Client: The target is the putative esterase AF_2264: MRCSVTKFFCSTAKKSQMVERVKDYMYKNDKLFELLDARILEMKEGYAKVEMVVKKEHLNAANVCHGGIIFSLADLAFALASNSHGKLALAIEVSITYMKAAYEGEKLVAEAKEVNLGNKTATYLMEVKNSANKLIALAKGTVYRVNEDFPPTS

The starting minibinder is: DFNFLADLRNLMEFAEDLAEELREMLRTGESGFSRREIRELMRELRAVRREMRREKRSFQRAVLRYGRADDAIYSARYQQIFARLMAIGLALD

Consultant: All structures and binding outcomes here are computed by a model, not measured.

Client: What happens with E13M, D17A, F82L and M86A together in the binder?

Consultant: Predicted binding is greatly reduced, so the starting design remains the baseline. In helix 1, E13 had a salt bridge to target K15, and D17 grazed target K7. In helix 3, F82 and M86 both lay against target F8, with M86 also reaching target V5. The model cannot place the variant reliably, and this step cannot separate the four swaps.

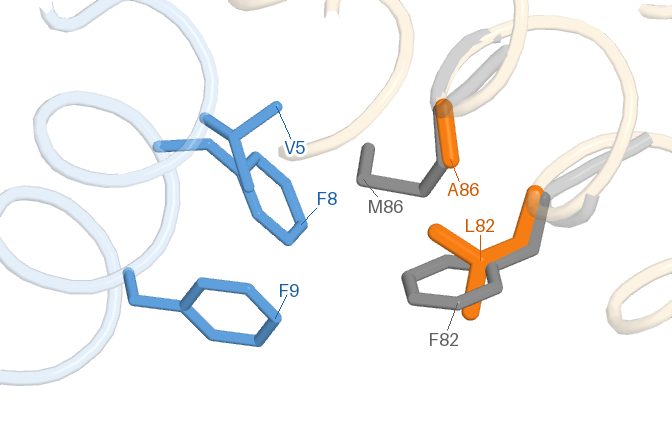
M86A and F82L near target V5, F8 and F9, with the variant overlaid on the earlier pose, old side chains gray, new ones orange and target residues blue. These views use one predicted model apiece and draw its polar contacts as dashes; only those that persist from model to model count as bonds in the text.

Client: How about L18Q, in helix 1?

Consultant: It is far less likely to bind, by the model, and is dropped. L18 only brushed target S4, and the variant has no dependable pose, so the contacts explain little. Perhaps a polar glutamine disturbs packing within the binder.

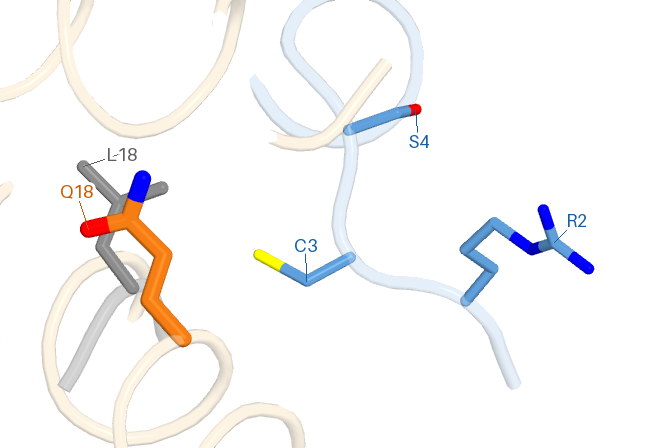
L18Q beside target R2, C3 and S4.

Client: What does D93M do at the binder's C-terminus?

Consultant: It improves predicted binding and enters the baseline. The aspartate touched target C3 and S4 and hydrogen-bonded to the backbone of S4 and V5. Methionine instead rests against C3 and V5, suggesting that this patch suits a flexible nonpolar side chain. Elsewhere, binder D17 gains contacts with target S4 and K7, binder N3 bonds to the backbone of target G46, and binder L90 leaves target V5.

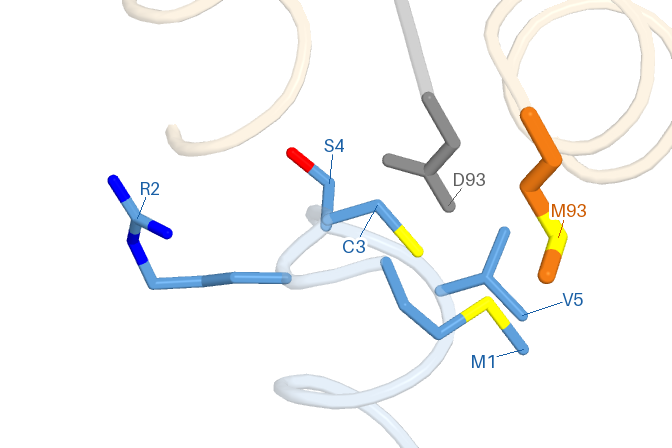
D93M with target residues M1 through V5.

Client: And L5T, early in helix 1?

Consultant: This swap outperforms the baseline in silico and is kept. Leucine made a nonpolar contact with target V115, whereas threonine sits against target E114 and hydrogen-bonds to its backbone. A small side chain with a hydroxyl probably suits the available backbone of this strand.

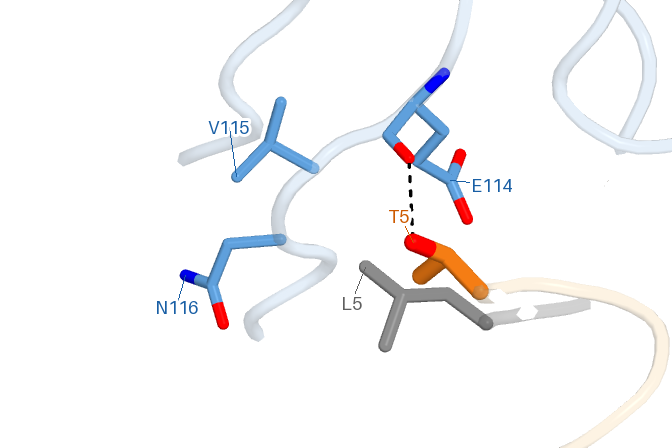
L5T beside target E114, V115 and N116.

Client: What comes of combining N3A, E21D, R49Q and F59Y?

Consultant: The set is predicted to stabilize the complex, and all four carry forward. In the binder's opening loop, A3 still touches target Y47 but gives up asparagine's bonds to the backbone of E45 and G46. In helix 1, D21 keeps the hydrogen bond to target S4 while losing contact with target M1. In helix 2, position 49 has no lasting target contact either way, and Y59 skims target K113 as well as E114. These contacts do not readily explain the gain.

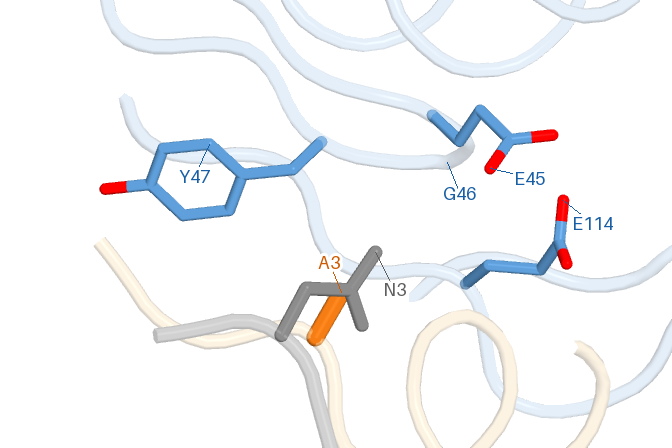
N3A near target E45, G46, Y47 and E114.

Client: How do T5L, N10D, L18I and F82G fare together?

Consultant: They underperform badly in silico, and none is kept. L5 retains contact with target V115 but loses the bond to the E114 backbone. N10 hydrogen-bonded to target K15 and E45; D10 forms a salt bridge with the lysine but puts a negative charge beside the glutamate. I18 trades packing against target S4 for a backbone hydrogen bond, and G82 loses target F8. Any of these could contribute.

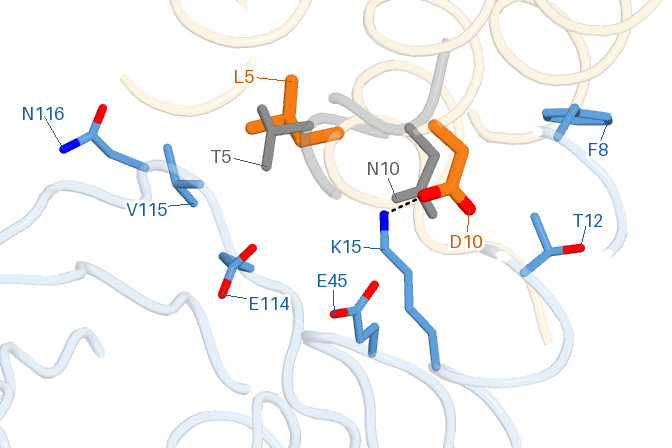
N10D and T5L with target residues including K15, E45, E114 and V115.

Client: What about E13W, Q60M, R68K and M93L?

Consultant: By the model, binding becomes much less likely, so the baseline stands. W13 leans on target K15 without the salt bridge. M60, in helix 2, touches target V115 and N116 without glutamine's hydrogen bonds. The loop residue K68 preserves a salt bridge to target E127, while L93 slips away from target C3 and V5. Losing several polar links may matter, but no swap is isolated.

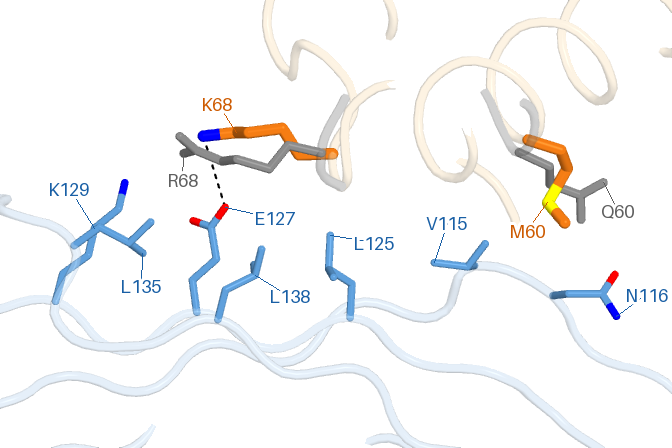
R68K and Q60M with target residues including V115, N116, E127 and K129.

Client: What if the only swap is R68S?

Consultant: Predicted binding is reduced, and arginine stays. It lay against target E127 and formed a salt bridge with it, whereas serine hardly reaches that residue. The pairing seems to be worth more than any repulsion between arginine and nearby target K129.

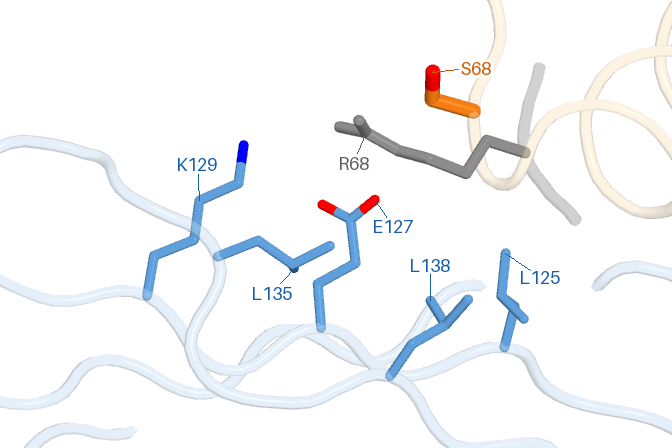
R68S near target L125, E127 and K129.

Client: And F82G by itself?

Consultant: That is predicted to destabilize the complex severely, so it is discarded. The binder's phenylalanine met target F8, and glycine has no side chain to replace that aromatic contact. Glycine may also weaken helix 3. This swap is enough for a large loss, though that does not clear its companions in the earlier combined step.

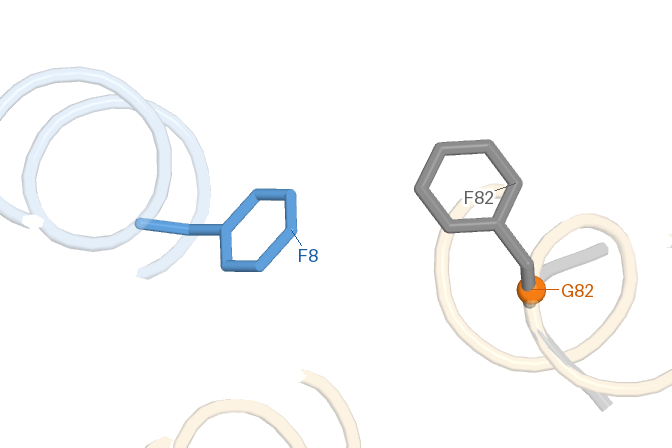
F82G beside target F8.

Client: What follows from V48I in helix 2 and I73L in helix 3?

Consultant: The pair is more likely to bind, by the model, and joins the baseline. Neither position has a persistent target contact before or after, and binder A3 loses its contact with target Y47, so the interface offers no clear explanation. Better packing within the binder is possible, from either swap or both.

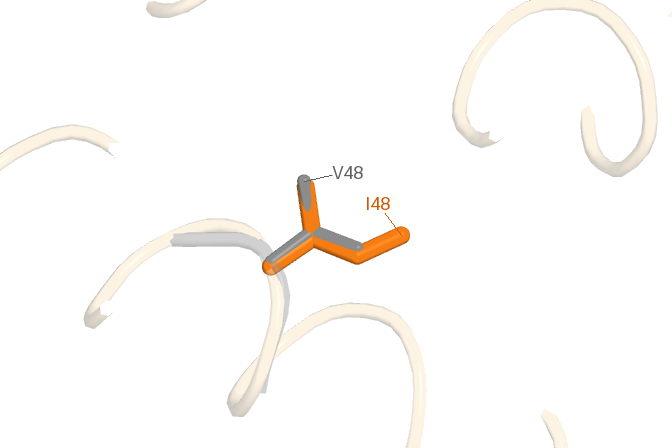
V48I, with no target residue close enough to be drawn.

Client: How does L18I do alone?

Consultant: It underperforms in silico and is set aside. Leucine's packing against target S4 gives way to a backbone hydrogen bond. Binder D17 also loses its hold on target K7, and binder T5 its bond to target V115, although binder D7 gains a salt bridge to target K44. Since both glutamine and isoleucine fall short, leucine's shape may matter along with its nonpolar character.

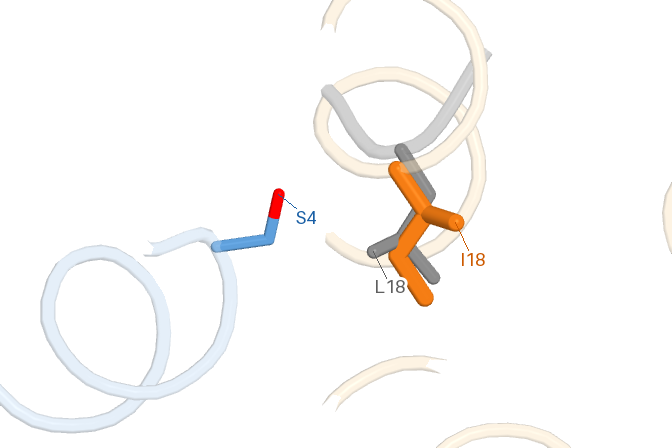
L18I beside target S4.

Client: What about reversing a charge with E13K?

Consultant: The reversal reduces predicted binding, so glutamate remains. Its salt bridge to target K15 disappears, and the new lysine finds no steady partner, plausibly because the two positive charges avoid each other. One helical turn away, binder D17 loses its contacts with target K7 as well.

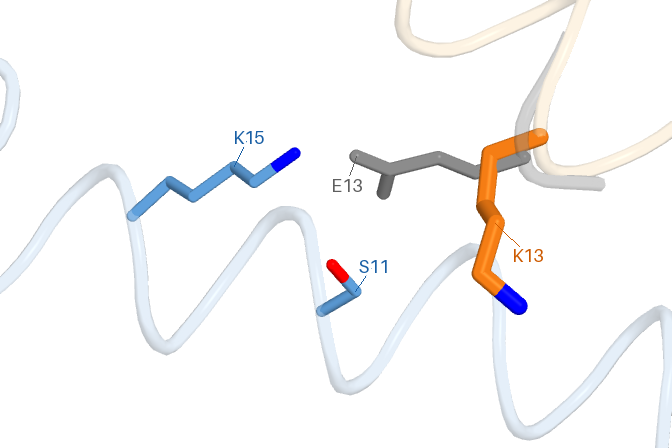
E13K near target S11 and K15.

Client: What is the effect of Q60V?

Consultant: Predicted binding is essentially unchanged, and the baseline keeps Q60. Glutamine hydrogen-bonded to target N116 and the backbone of V115, while valine only grazes V115. Those bonds apparently add little overall, perhaps because they replace similar bonds to water.

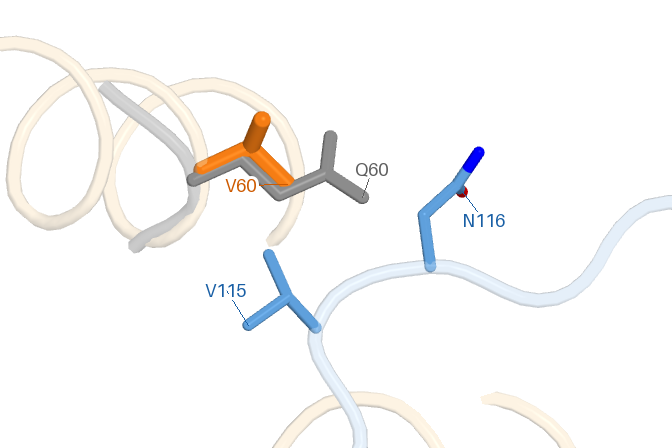
Q60V beside target V115 and N116.

Client: And D17A on its own?

Consultant: The model makes this variant far less likely to bind, so D17 is retained. In the current baseline, the aspartate lies against target K7 and forms a salt bridge with it. Alanine has only a backbone hydrogen bond to target S4, and binder T5 also loses its bond to target V115. The charge pair probably helps anchor helix 1.

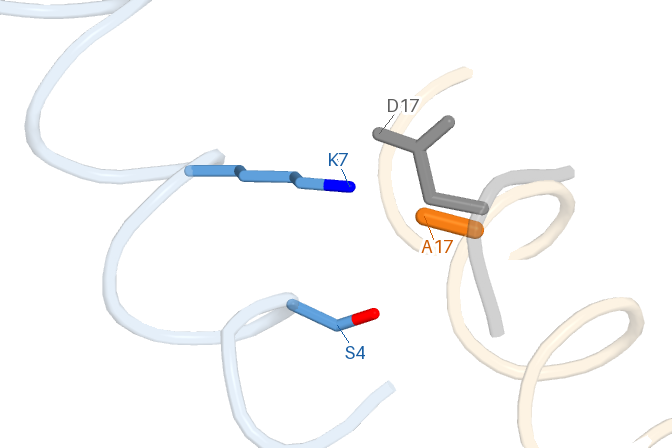
D17A with target S4 and K7.

Client: How does N10E turn out?

Consultant: It is predicted to destabilize the complex strongly and is not adopted. Neutral asparagine can both accept and donate hydrogen bonds, which suits its two target partners, K15 and E45. Glutamate loses both bonds and brings a like charge close to E45. The earlier N10D had the same conflict, so an acid seems poorly suited here.

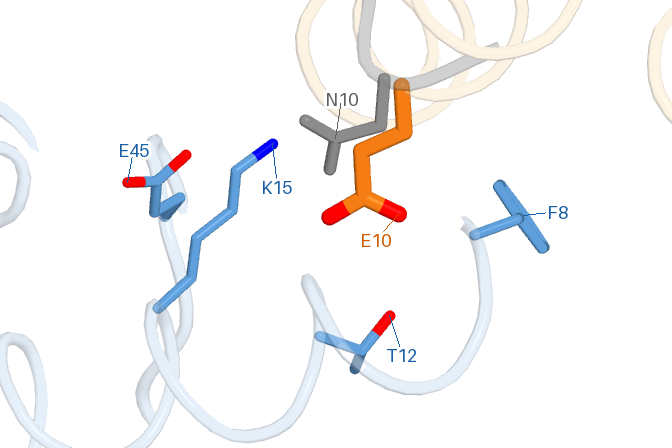
N10E among target F8, T12, K15 and E45.

Client: Suppose a step combines A6L, E13K, R68Y and L92M?

Consultant: Predicted binding is sharply reduced, and the baseline holds. No reliable pose emerges, so only the old contacts offer clues. Binder A6 fitted against target E45, where leucine may be too bulky. E13 and R68 supplied salt bridges to target K15 and E127, while L92, in helix 3, had no regular partner on the target. E13K is unfavorable alone, but the share of each swap here is unknown.

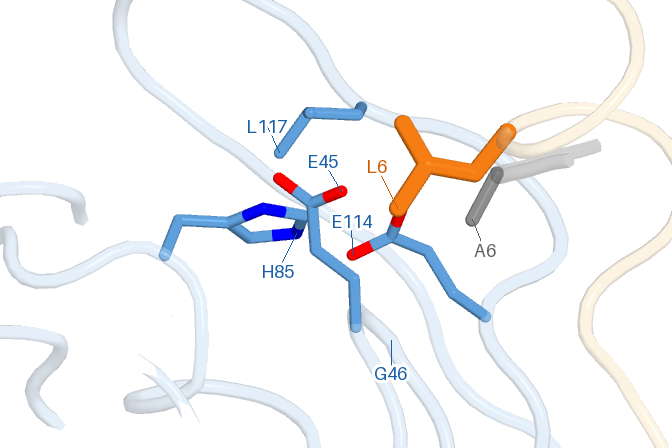
A6L near target E45, G46, H85, E114 and L117.

Client: What about D1M, T5W, D21T and D71V?

Consultant: This set underperforms by a wide margin in silico and is left behind. Binder D1 had a backbone hydrogen bond to target K44, though it sat near the like charge of E42. T5 bonded to the backbone of target E114 and V115, D21 bonded to target S4, and D71 in helix 3 paired with target K113. Tryptophan might crowd the strand, but with four swaps and no trustworthy pose, that is a guess.

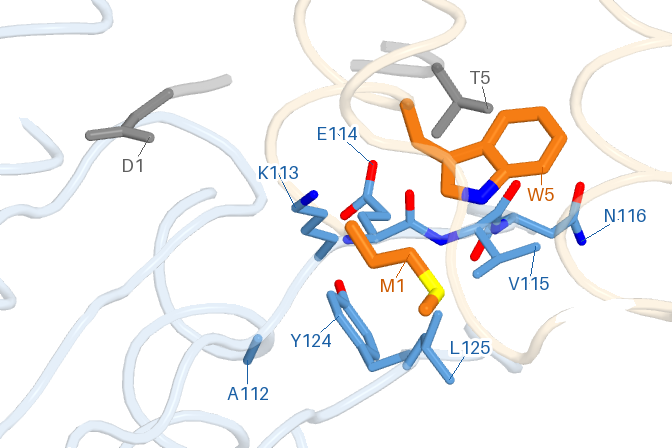
D1M and T5W overlaid on the earlier pose, with target residues including K113, E114 and V115.

Client: What does A3N do, restoring the starting residue?

Consultant: It is less likely to bind, by the model, so alanine stays. A3 simply rests against target G46. Asparagine regains hydrogen bonds to the backbone of target E45 and G46 and touches Y47, so the added contacts do not explain the loss. Burying the amide or constraining the loop may cost more than those bonds return.

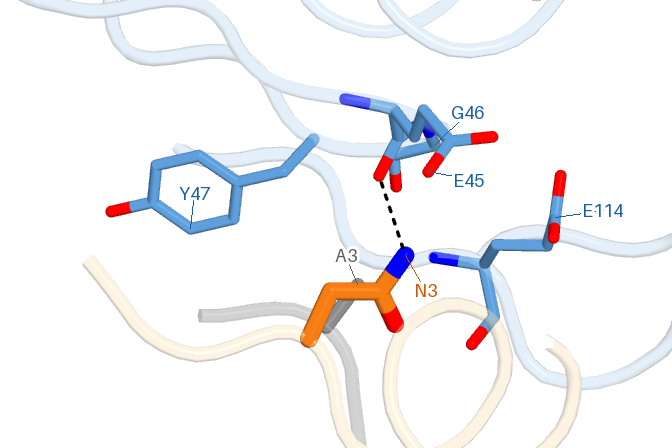
A3N near target E45, G46, Y47 and E114.

Client: Which design comes out best overall?

Consultant: The one carrying N3A, L5T, E21D, V48I, R49Q, F59Y, I73L and D93M. It far outperforms the starting design in silico, and its interface is predicted with confidence. Its sequence is: DFAFTADLRNLMEFAEDLAEDLREMLRTGESGFSRREIRELMRELRAIQREMRREKRSYQRAVLRYGRADDALYSARYQQIFARLMAIGLALM

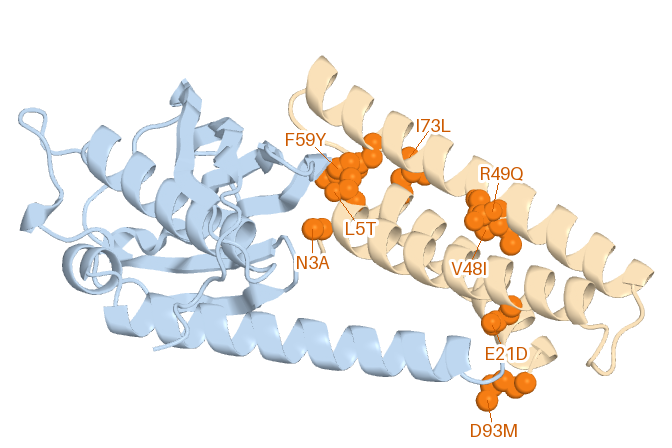
The whole final complex, with the target pale blue, the binder pale orange and side chains that differ from the start as orange spheres.

Client: So what does this target want from a binder?

Consultant: The predictions favor nonpolar cover around the target's N-terminal helix: an aromatic at binder position 82 against target F8, leucine at 18 against S4, and methionine at 93 against V5. Binder L11, F14 and M86 complete that patch in the model, though none is changed alone.

They also favor matched charges, with binder D17 facing target K7, binder E13 facing target K15, and binder R68 facing target E127. Between target K15 and E45, they prefer the neutral amide of binder N10. Small residues do well near the binder's N-terminus, with threonine at 5 bonding to the backbone of target E114 and V115, and alanine at 3 beside target G46.

The predictions argue against stripping the ring from binder position 82, removing or reversing those paired charges, placing an acid at 10, or putting glutamine or isoleucine at 18. Nor do they reward every hydrogen bond: binder position 60 tolerates valine, and position 3 does better with alanine than with asparagine.